Researcher: The target is the SSB domain of single-stranded DNA-binding protein from Buchnera aphidicola subsp. Baizongia pistaciae: INKVILIGYLGQDPDVRYMQNGSAVTNITLATSETWKDKNNGEIKEKTEWHRIVFFNKLAEIAGEYLKKGSQVYIEGSLQTRKWKDQNGIERYITEIIVSVGGTMQ

The starting binder is an antibody Fv: VH: QVQLVQSGAEVKKPGASVKVSCKASGYNFTRYLIHWVRQAPGQGLEWMGRIFPESGATKYAPRLQDRVTMTRDTSTSTVYMELSSLRSEDTAVYYCARDKGSRNLYWGQGTTVTVSS VL: DVVMTQSPLSLPVTLGQPASISCKSSQSLLYIKNINLLNWFQQRPGQSPRRLIYWATKRDSGVPDRFSGSGSGTDFTLKISRVEAEDVGVYYCMQDLEIEWTFGQGTRLEIK

Structure prediction before any mutation:
Amino acid sequence: INKVILIGYLGQDPDVRYMQNGSAVTNITLATSETWKDKNNGEIKEKTEWHRIVFFNKLAEIAGEYLKKGSQVYIEGSLQTRKWKDQNGIERYITEIIVSVGGTMQ
Amino acid sequence: QVQLVQSGAEVKKPGASVKVSCKASGYNFTRYLIHWVRQAPGQGLEWMGRIFPESGATKYAPRLQDRVTMTRDTSTSTVYMELSSLRSEDTAVYYCARDKGSRNLYWGQGTTVTVSS
Amino acid sequence: DVVMTQSPLSLPVTLGQPASISCKSSQSLLYIKNINLLNWFQQRPGQSPRRLIYWATKRDSGVPDRFSGSGSGTDFTLKISRVEAEDVGVYYCMQDLEIEWTFGQGTRLEIK
Repeated sequence: INKVILIGYLGQDPDVRYMQNGSAVTNITLATSETWKDKNNGEIKEKTEWHRIVFFNKLAEIAGEYLKKGSQVYIEGSLQTRKWKDQNGIERYITEIIVSVGGTMQ
Repeated sequence: QVQLVQSGAEVKKPGASVKVSCKASGYNFTRYLIHWVRQAPGQGLEWMGRIFPESGATKYAPRLQDRVTMTRDTSTSTVYMELSSLRSEDTAVYYCARDKGSRNLYWGQGTTVTVSS
Repeated sequence: DVVMTQSPLSLPVTLGQPASISCKSSQSLLYIKNINLLNWFQQRPGQSPRRLIYWATKRDSGVPDRFSGSGSGTDFTLKISRVEAEDVGVYYCMQDLEIEWTFGQGTRLEIK
């Protein structure tokens, strides 16, 4: 099973692009946060994770129109890791969540 | 202010080609789709295709795919629609329209193309 | 191929009275949740089209409150609560669920 479920907030407005075959691709970054109490000193700790979410085709167009910076969204998708080279030619890996939007929350 | 200004009316003979321009201003030209829609006299609206100016990526209506070509010139913020092998039924007003989702669509003023022998 | 069918094709209305235009699609336009990818356009005589409604029910910016859209799935309605002289023109429904836009045949609204 390759399934990811997130509820989080957009860090920036969606980035909508169109490929040569006319298909849309939309990228967002989604913040999720966890909080806990430090057992040693009682302080409240927080950790924020940033997730790269990719939408395709009509879903990409709808996401680009519906979502904006600060929007809260529920998503379901799957992990996909791909290779890319940076400007120095170094091979790098990026993990993205490929999503079908199961429901949009405001 | 967003504005789409189209080229002037054209009269063509059957078998010729026509190229209509649509010059955009008042916004970031490369980031918005431009659609082309035509309207024959007394008839409804027919979608012809769209172009994404940043990449030049296009999608055409299947019924026109063999005859229509859309291009753009980012240095002049202009898109072009070329229709070849013209027939009398291609007589229409041709519109360009800027699209980005839920925001208002902006339309050009229209370009009349008349195909007659 | 999504086919959009409007009725009536001709709609004479008394000034100040309501008007209602039906649009049926050959396929469901419901994309997700309650978002239906159905648009309504108005074309006044001699003018370019103007979008009135998107997502079946949302008014575009600057569109008067007397225009409202409703419906879901395959059946949609545009209503004008009180027709004014400036509302004369042709009204089109359009789907953008597919990449290709498909328009209805149009409904000509005229004042009796």

How does it sit?

Modeller: All structures and binding effects here are computed predictions, not experimental results. Numbering is sequential along each chain, and binder residues are marked heavy or light.

Heavy Leu33, Arg50, Phe52 and Ala57 gather around target Tyr18, on a strand. Heavy Arg31, Arg50 and Glu54 form salt bridges with target Asp15, Glu61 and Arg17, respectively. The light chain covers a helix: light Tyr31 and Leu37 meet target Lys58 and Ile62, while light Ile35 and Trp55 lie against target Tyr66.

Researcher: What does heavy G101L with light E100Q do?

Modeller: The pair is expected to help slightly and becomes the baseline. Heavy Gly101, in CDR-H3, only grazes target Glu65, whereas leucine reaches target Val16, Tyr18 and Glu61, plausibly burying surface between strand and helix. Light position 100 has no steady contact either way. The pose also shifts and heavy Arg31 loses its salt bridge, so the credit is uncertain.

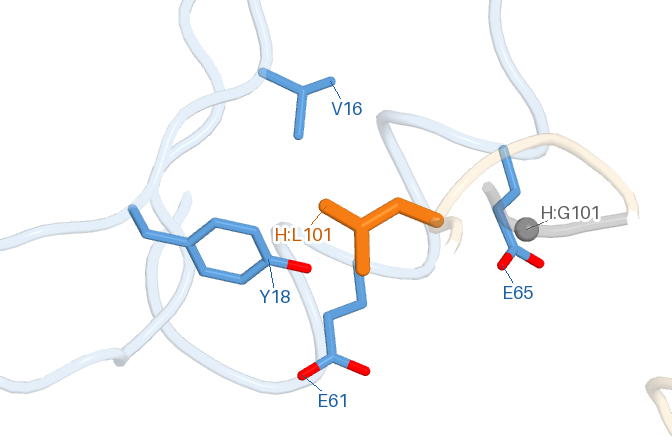
Heavy G101L, with the old residue gray, the new one orange, and target Val16, Tyr18, Glu61 and Glu65 blue. These views use one predicted model apiece and draw its polar contacts as dashes; the text goes by what most predictions agree on, which may be fewer bonds.

Researcher: And heavy L33H/S102T with light D96N?

Modeller: This is predicted to destabilize the complex greatly, so the baseline stays. Beforehand, heavy Leu33 rests on target Tyr18 and Gly22, the light Asp96 backbone hydrogen-bonds to target Lys58, and heavy Ser102 has no steady partner. The mutant cannot be placed reliably, so contacts cannot explain the loss.

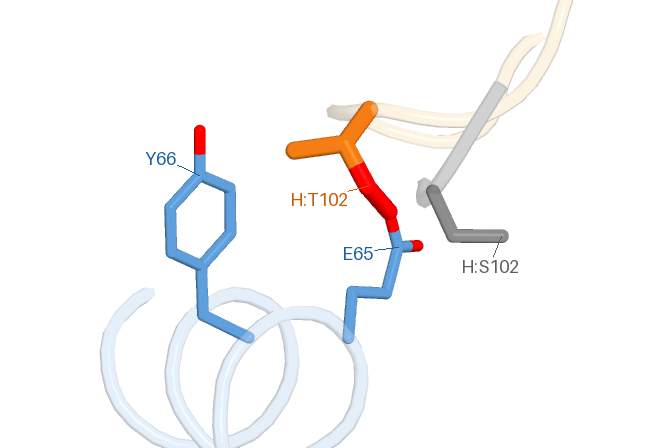
Heavy S102T near target Glu65 and Tyr66, with the old binder laid onto the new pose.

Researcher: What about heavy L33H/K100Y/R103S with light E98D?

Modeller: These mutations are expected to hurt badly and are dropped. In the baseline, heavy Lys100 and Arg103 make no lasting contact, and light Glu98 just brushes target Lys58. Again no dependable pose emerges. Heavy L33H is shared with the previous round, but neither round isolates it.

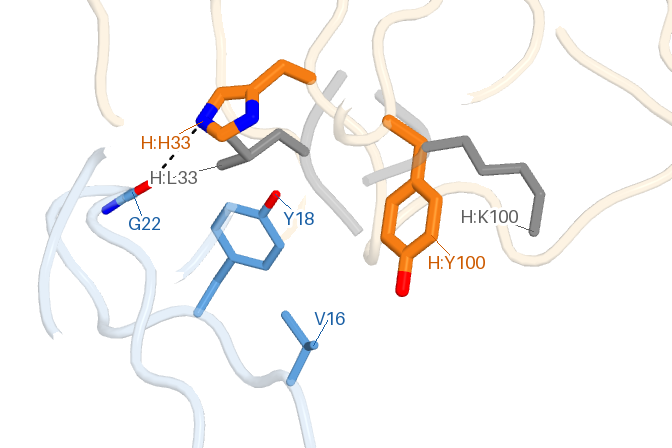
Heavy L33H/K100Y with target Val16, Tyr18 and Gly22.

Researcher: How does heavy R50Y with light Y31K/W55L/D96E fare?

Modeller: It is predicted to destabilize the complex severely and is not kept. It removes two rings from the helix face: light Tyr31, against target Lys58, Leu59 and Ile62, and light Trp55, against target Ile62, Glu65 and Tyr66. Losing that cover may matter, but the new pose is too uncertain to tell.

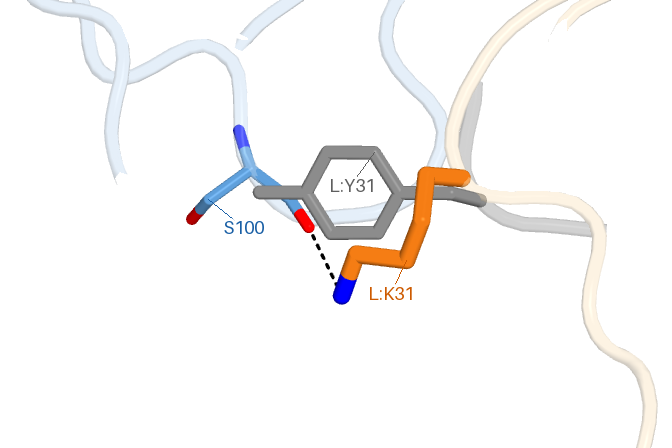
Light Y31K near target Ser100, with the old binder laid onto the new pose.

Researcher: And heavy L33H with light Y31E/K33P/D96N?

Modeller: This set is predicted to stabilize the complex and becomes the baseline. Heavy His33, in CDR-H1, keeps the packing on target Tyr18 and hydrogen-bonds to the target Gly22 backbone, which a leucine side chain cannot do. Light Glu31 retains only tyrosine's contact with target Ile62. Light Pro33 still meets target Gln106, perhaps stiffening CDR-L1, and light Asn96 keeps the backbone bond to target Lys58. Heavy Leu101 also gains target Ile62.

Heavy L33H and light D96N both appeared in a very poor round, so the accompanying mutations evidently matter.

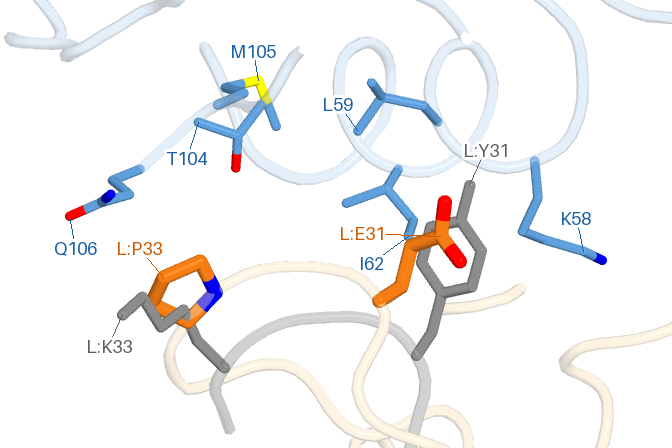
Light Y31E/K33P with target Lys58, Leu59, Ile62, Thr104, Met105 and Gln106.

Researcher: What comes of heavy R31G/K100Y?

Modeller: It is expected to hurt, and the baseline stands. Heavy position 31 makes only glancing contact either way. Heavy Lys100 lies against target Glu65, but tyrosine turns to target Tyr18, and heavy Leu101 loses target Ile62 and its backbone bond to target Glu65. A looser hold on the helix may be the cost.

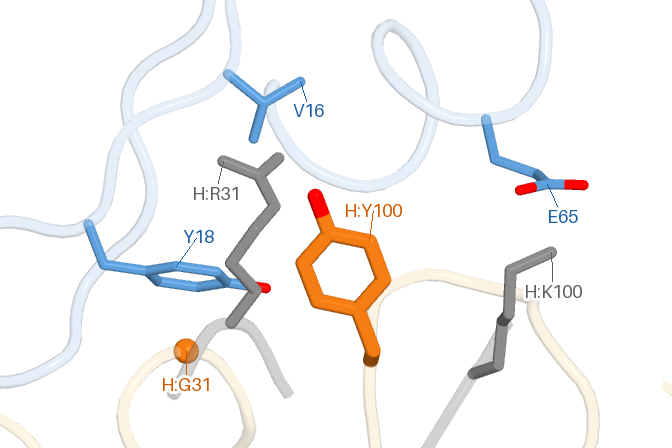
Heavy R31G/K100Y with target Val16, Tyr18 and Glu65.

Researcher: What about heavy R31G/R103S with light D60V?

Modeller: These are expected to help, and all are carried forward. None of the positions grips the target before or after. However, heavy Lys100 goes from packing against target Glu65 to forming a salt bridge with it, so the benefit may be indirect. Since heavy R31G is tolerated here, heavy K100Y looks the likelier problem in the previous round.

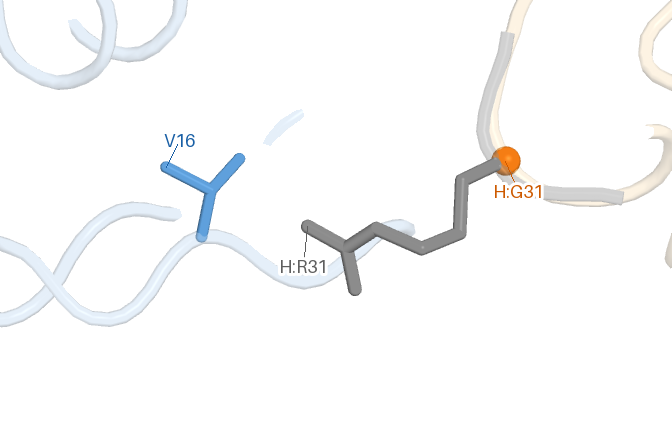
Heavy R31G with target Val16.

Researcher: And heavy S55T/A57H with light E31Y/I32F?

Modeller: The combination is predicted to destabilize the complex greatly and is discarded. Heavy Thr55 keeps serine's contacts with target Gln20, and heavy His57 adds a bond to the target Asn21 backbone. Light Tyr31 regains target Lys58 and Leu59, while light Phe32 extends beyond target Met105 to Leu59 and Thr104. Against that, the heavy Lys100 salt bridge goes, as does heavy Leu101's packing on target Ile62. The contacts do not explain so large a drop.

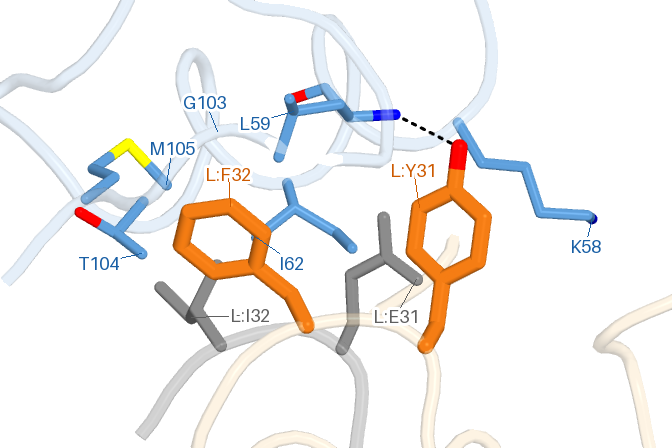
Light E31Y/I32F with target Lys58, Leu59, Ile62, Gly103, Thr104 and Met105.

Researcher: How does heavy E54G/K100Y do?

Modeller: It is expected to hurt, so it is left out. Heavy position 54 now has no steady contact with either side chain. Heavy Tyr100 gives up the salt bridge to target Glu65 without finding a partner, and heavy Leu101 leaves target Lys58, Glu61 and Ile62. New bonds from heavy Ser103 to target Glu65 apparently do not compensate.

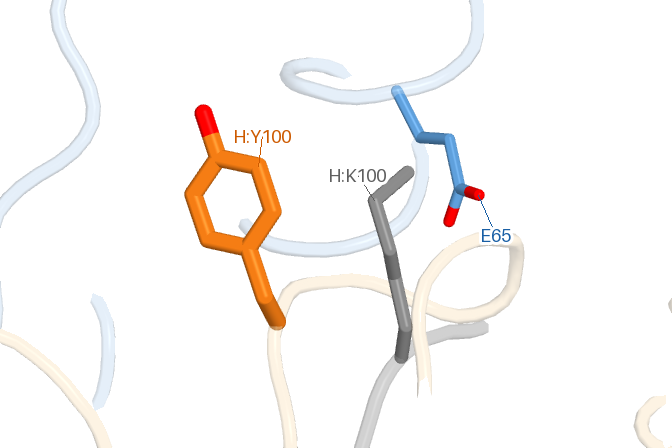
Heavy K100Y with target Glu65.

Researcher: What of heavy S102E with light E31V/I99V?

Modeller: Predicted stability is about unchanged, and the baseline stays. Heavy Ser102 hydrogen-bonds to target Glu65 through both backbone and side chain. Glutamate keeps the backbone bond and pairs with target Lys58, but sits near the similarly negative target Glu61, and the heavy Lys100 salt bridge is lost. These effects may cancel. Light Val31 still touches target Ile62, and light position 99 stays uninvolved.

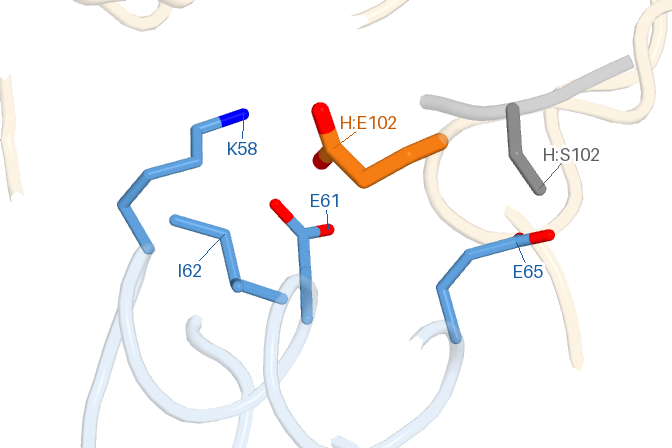
Heavy S102E with target Lys58, Glu61, Ile62 and Glu65.

Researcher: And heavy F52Y/K100Y/S102T?

Modeller: This is expected neither to help nor to hurt, and is not adopted. Heavy Tyr52 covers target Tyr18 and Gly22 as phenylalanine does. Heavy Tyr100 trades the salt bridge for packing on target Tyr18. Heavy Thr102 keeps serine's hydroxyl and its bonds to target Glu65 while adding contact with target Glu61, possibly offsetting that trade.

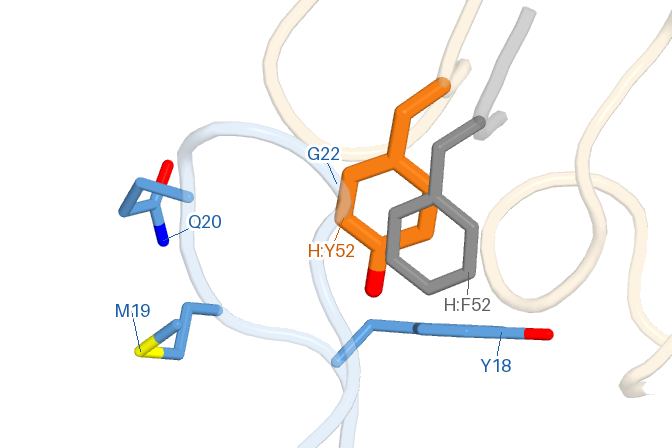
Heavy F52Y with target Tyr18, Met19, Gln20 and Gly22.

Researcher: What does heavy F52Y/S102Q give?

Modeller: Essentially no change is predicted, so the baseline holds. Heavy Tyr52 again preserves the ring's contacts. The longer heavy Gln102 moves its side-chain bond from target Glu65 to Glu61 and reaches target Ile62. That may balance the loss of the heavy Lys100 salt bridge and some heavy Leu101 packing.

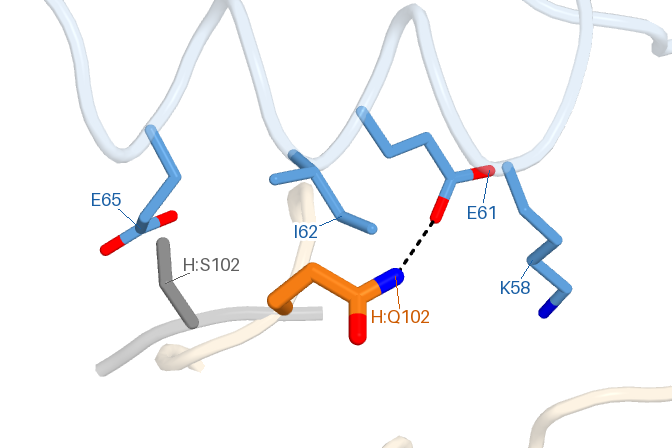
Heavy S102Q near target Lys58, Glu61, Ile62 and Glu65, with the old binder laid onto the new pose.

Researcher: How about heavy F52Y/K100Y with light E31P?

Modeller: Together they are predicted to destabilize the complex and are set aside. Heavy Tyr52 keeps its partners, and light Pro31 still meets target Ile62. Heavy Tyr100 again swaps target Glu65 for Tyr18. Both heavy mutations were neutral alongside heavy S102T, so the missing threonine or proline's constraint on CDR-L1 could be responsible.

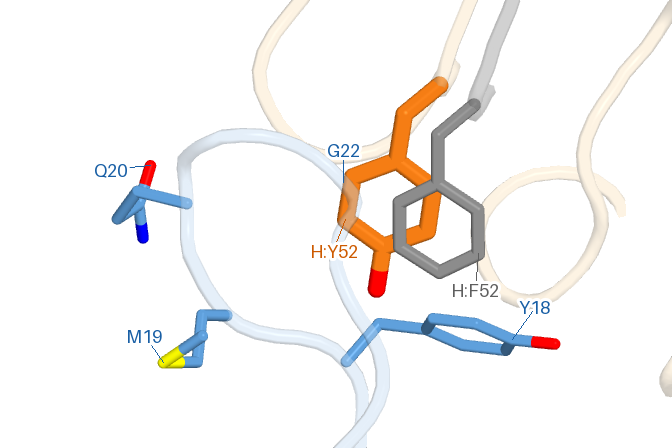
Heavy F52Y beside target Tyr18, Met19, Gln20 and Gly22.

Researcher: And heavy S102K with light I32V/N96D/E98Q?

Modeller: This round is expected to hurt and is not kept. Heavy Lys102 loses serine's side-chain bond to target Glu65 without forming a salt bridge, and heavy Lys100 loses its own. Light Val32, shorter than isoleucine, no longer rests on target Met105. Any of these losses could contribute. Light Asp96 keeps the backbone bond to target Lys58, while light Gln98 loses a faint contact there.

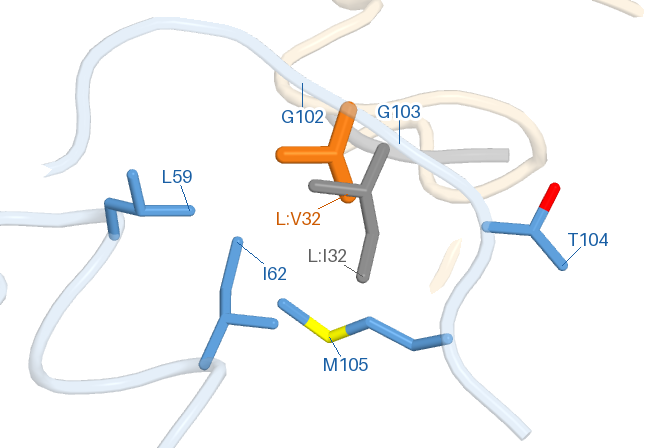
Light I32V with target Leu59, Ile62, Gly102, Gly103, Thr104 and Met105.

Researcher: Which design comes out best?

Modeller: The one carrying heavy R31G/L33H/G101L/R103S and light Y31E/K33P/D60V/D96N/E100Q: VH: QVQLVQSGAEVKKPGASVKVSCKASGYNFTGYHIHWVRQAPGQGLEWMGRIFPESGATKYAPRLQDRVTMTRDTSTSTVYMELSSLRSEDTAVYYCARDKLSSNLYWGQGTTVTVSS VL: DVVMTQSPLSLPVTLGQPASISCKSSQSLLEIPNINLLNWFQQRPGQSPRRLIYWATKRVSGVPDRFSGSGSGTDFTLKISRVEAEDVGVYYCMQNLEIQWTFGQGTRLEIK

It is predicted to form a far more stable complex than the starting design, with moderate confidence in the interface.

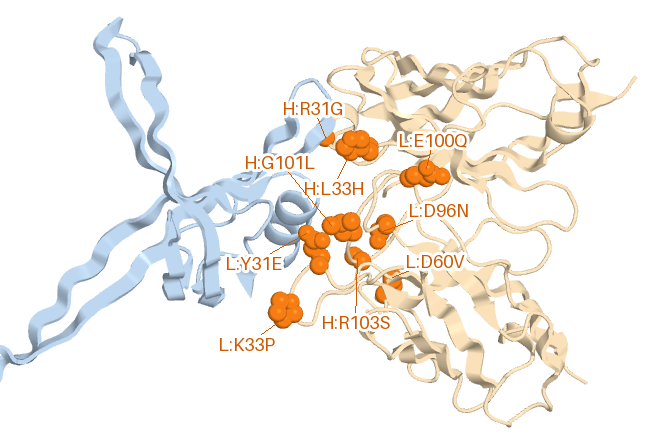
The whole final complex, with the target pale blue, the binder pale orange and side chains that differ from the start as orange spheres.

Researcher: What does this target want from a binder?

Modeller: The predictions favor covering both the Tyr18 strand and the helix of the target, though no mutation is tested alone. On the strand side, they favor rings at heavy 33 and 52: a histidine that also bonds to the target Gly22 backbone, and phenylalanine or tyrosine. Small heavy Ser55 and Ala57 meet the adjoining loop.

On the helix, they favor leucine at heavy 101, flanked by partners for target Glu65: lysine at heavy 100 and a polar residue at heavy 102, where serine, threonine, glutamine and glutamate all appear in comparable designs. Hydrophobic light Ile35 and Trp55 cover target Tyr66, and light Ile32 reaches target Met105.

The predictions argue against tyrosine at heavy 100, which never accompanies a gain. More tentatively, they discourage lysine at heavy 102, resizing light Ile32 and replacing light Trp55. Extra contacts alone do not promise better predicted binding, and a mutation's value has to be judged with its companions.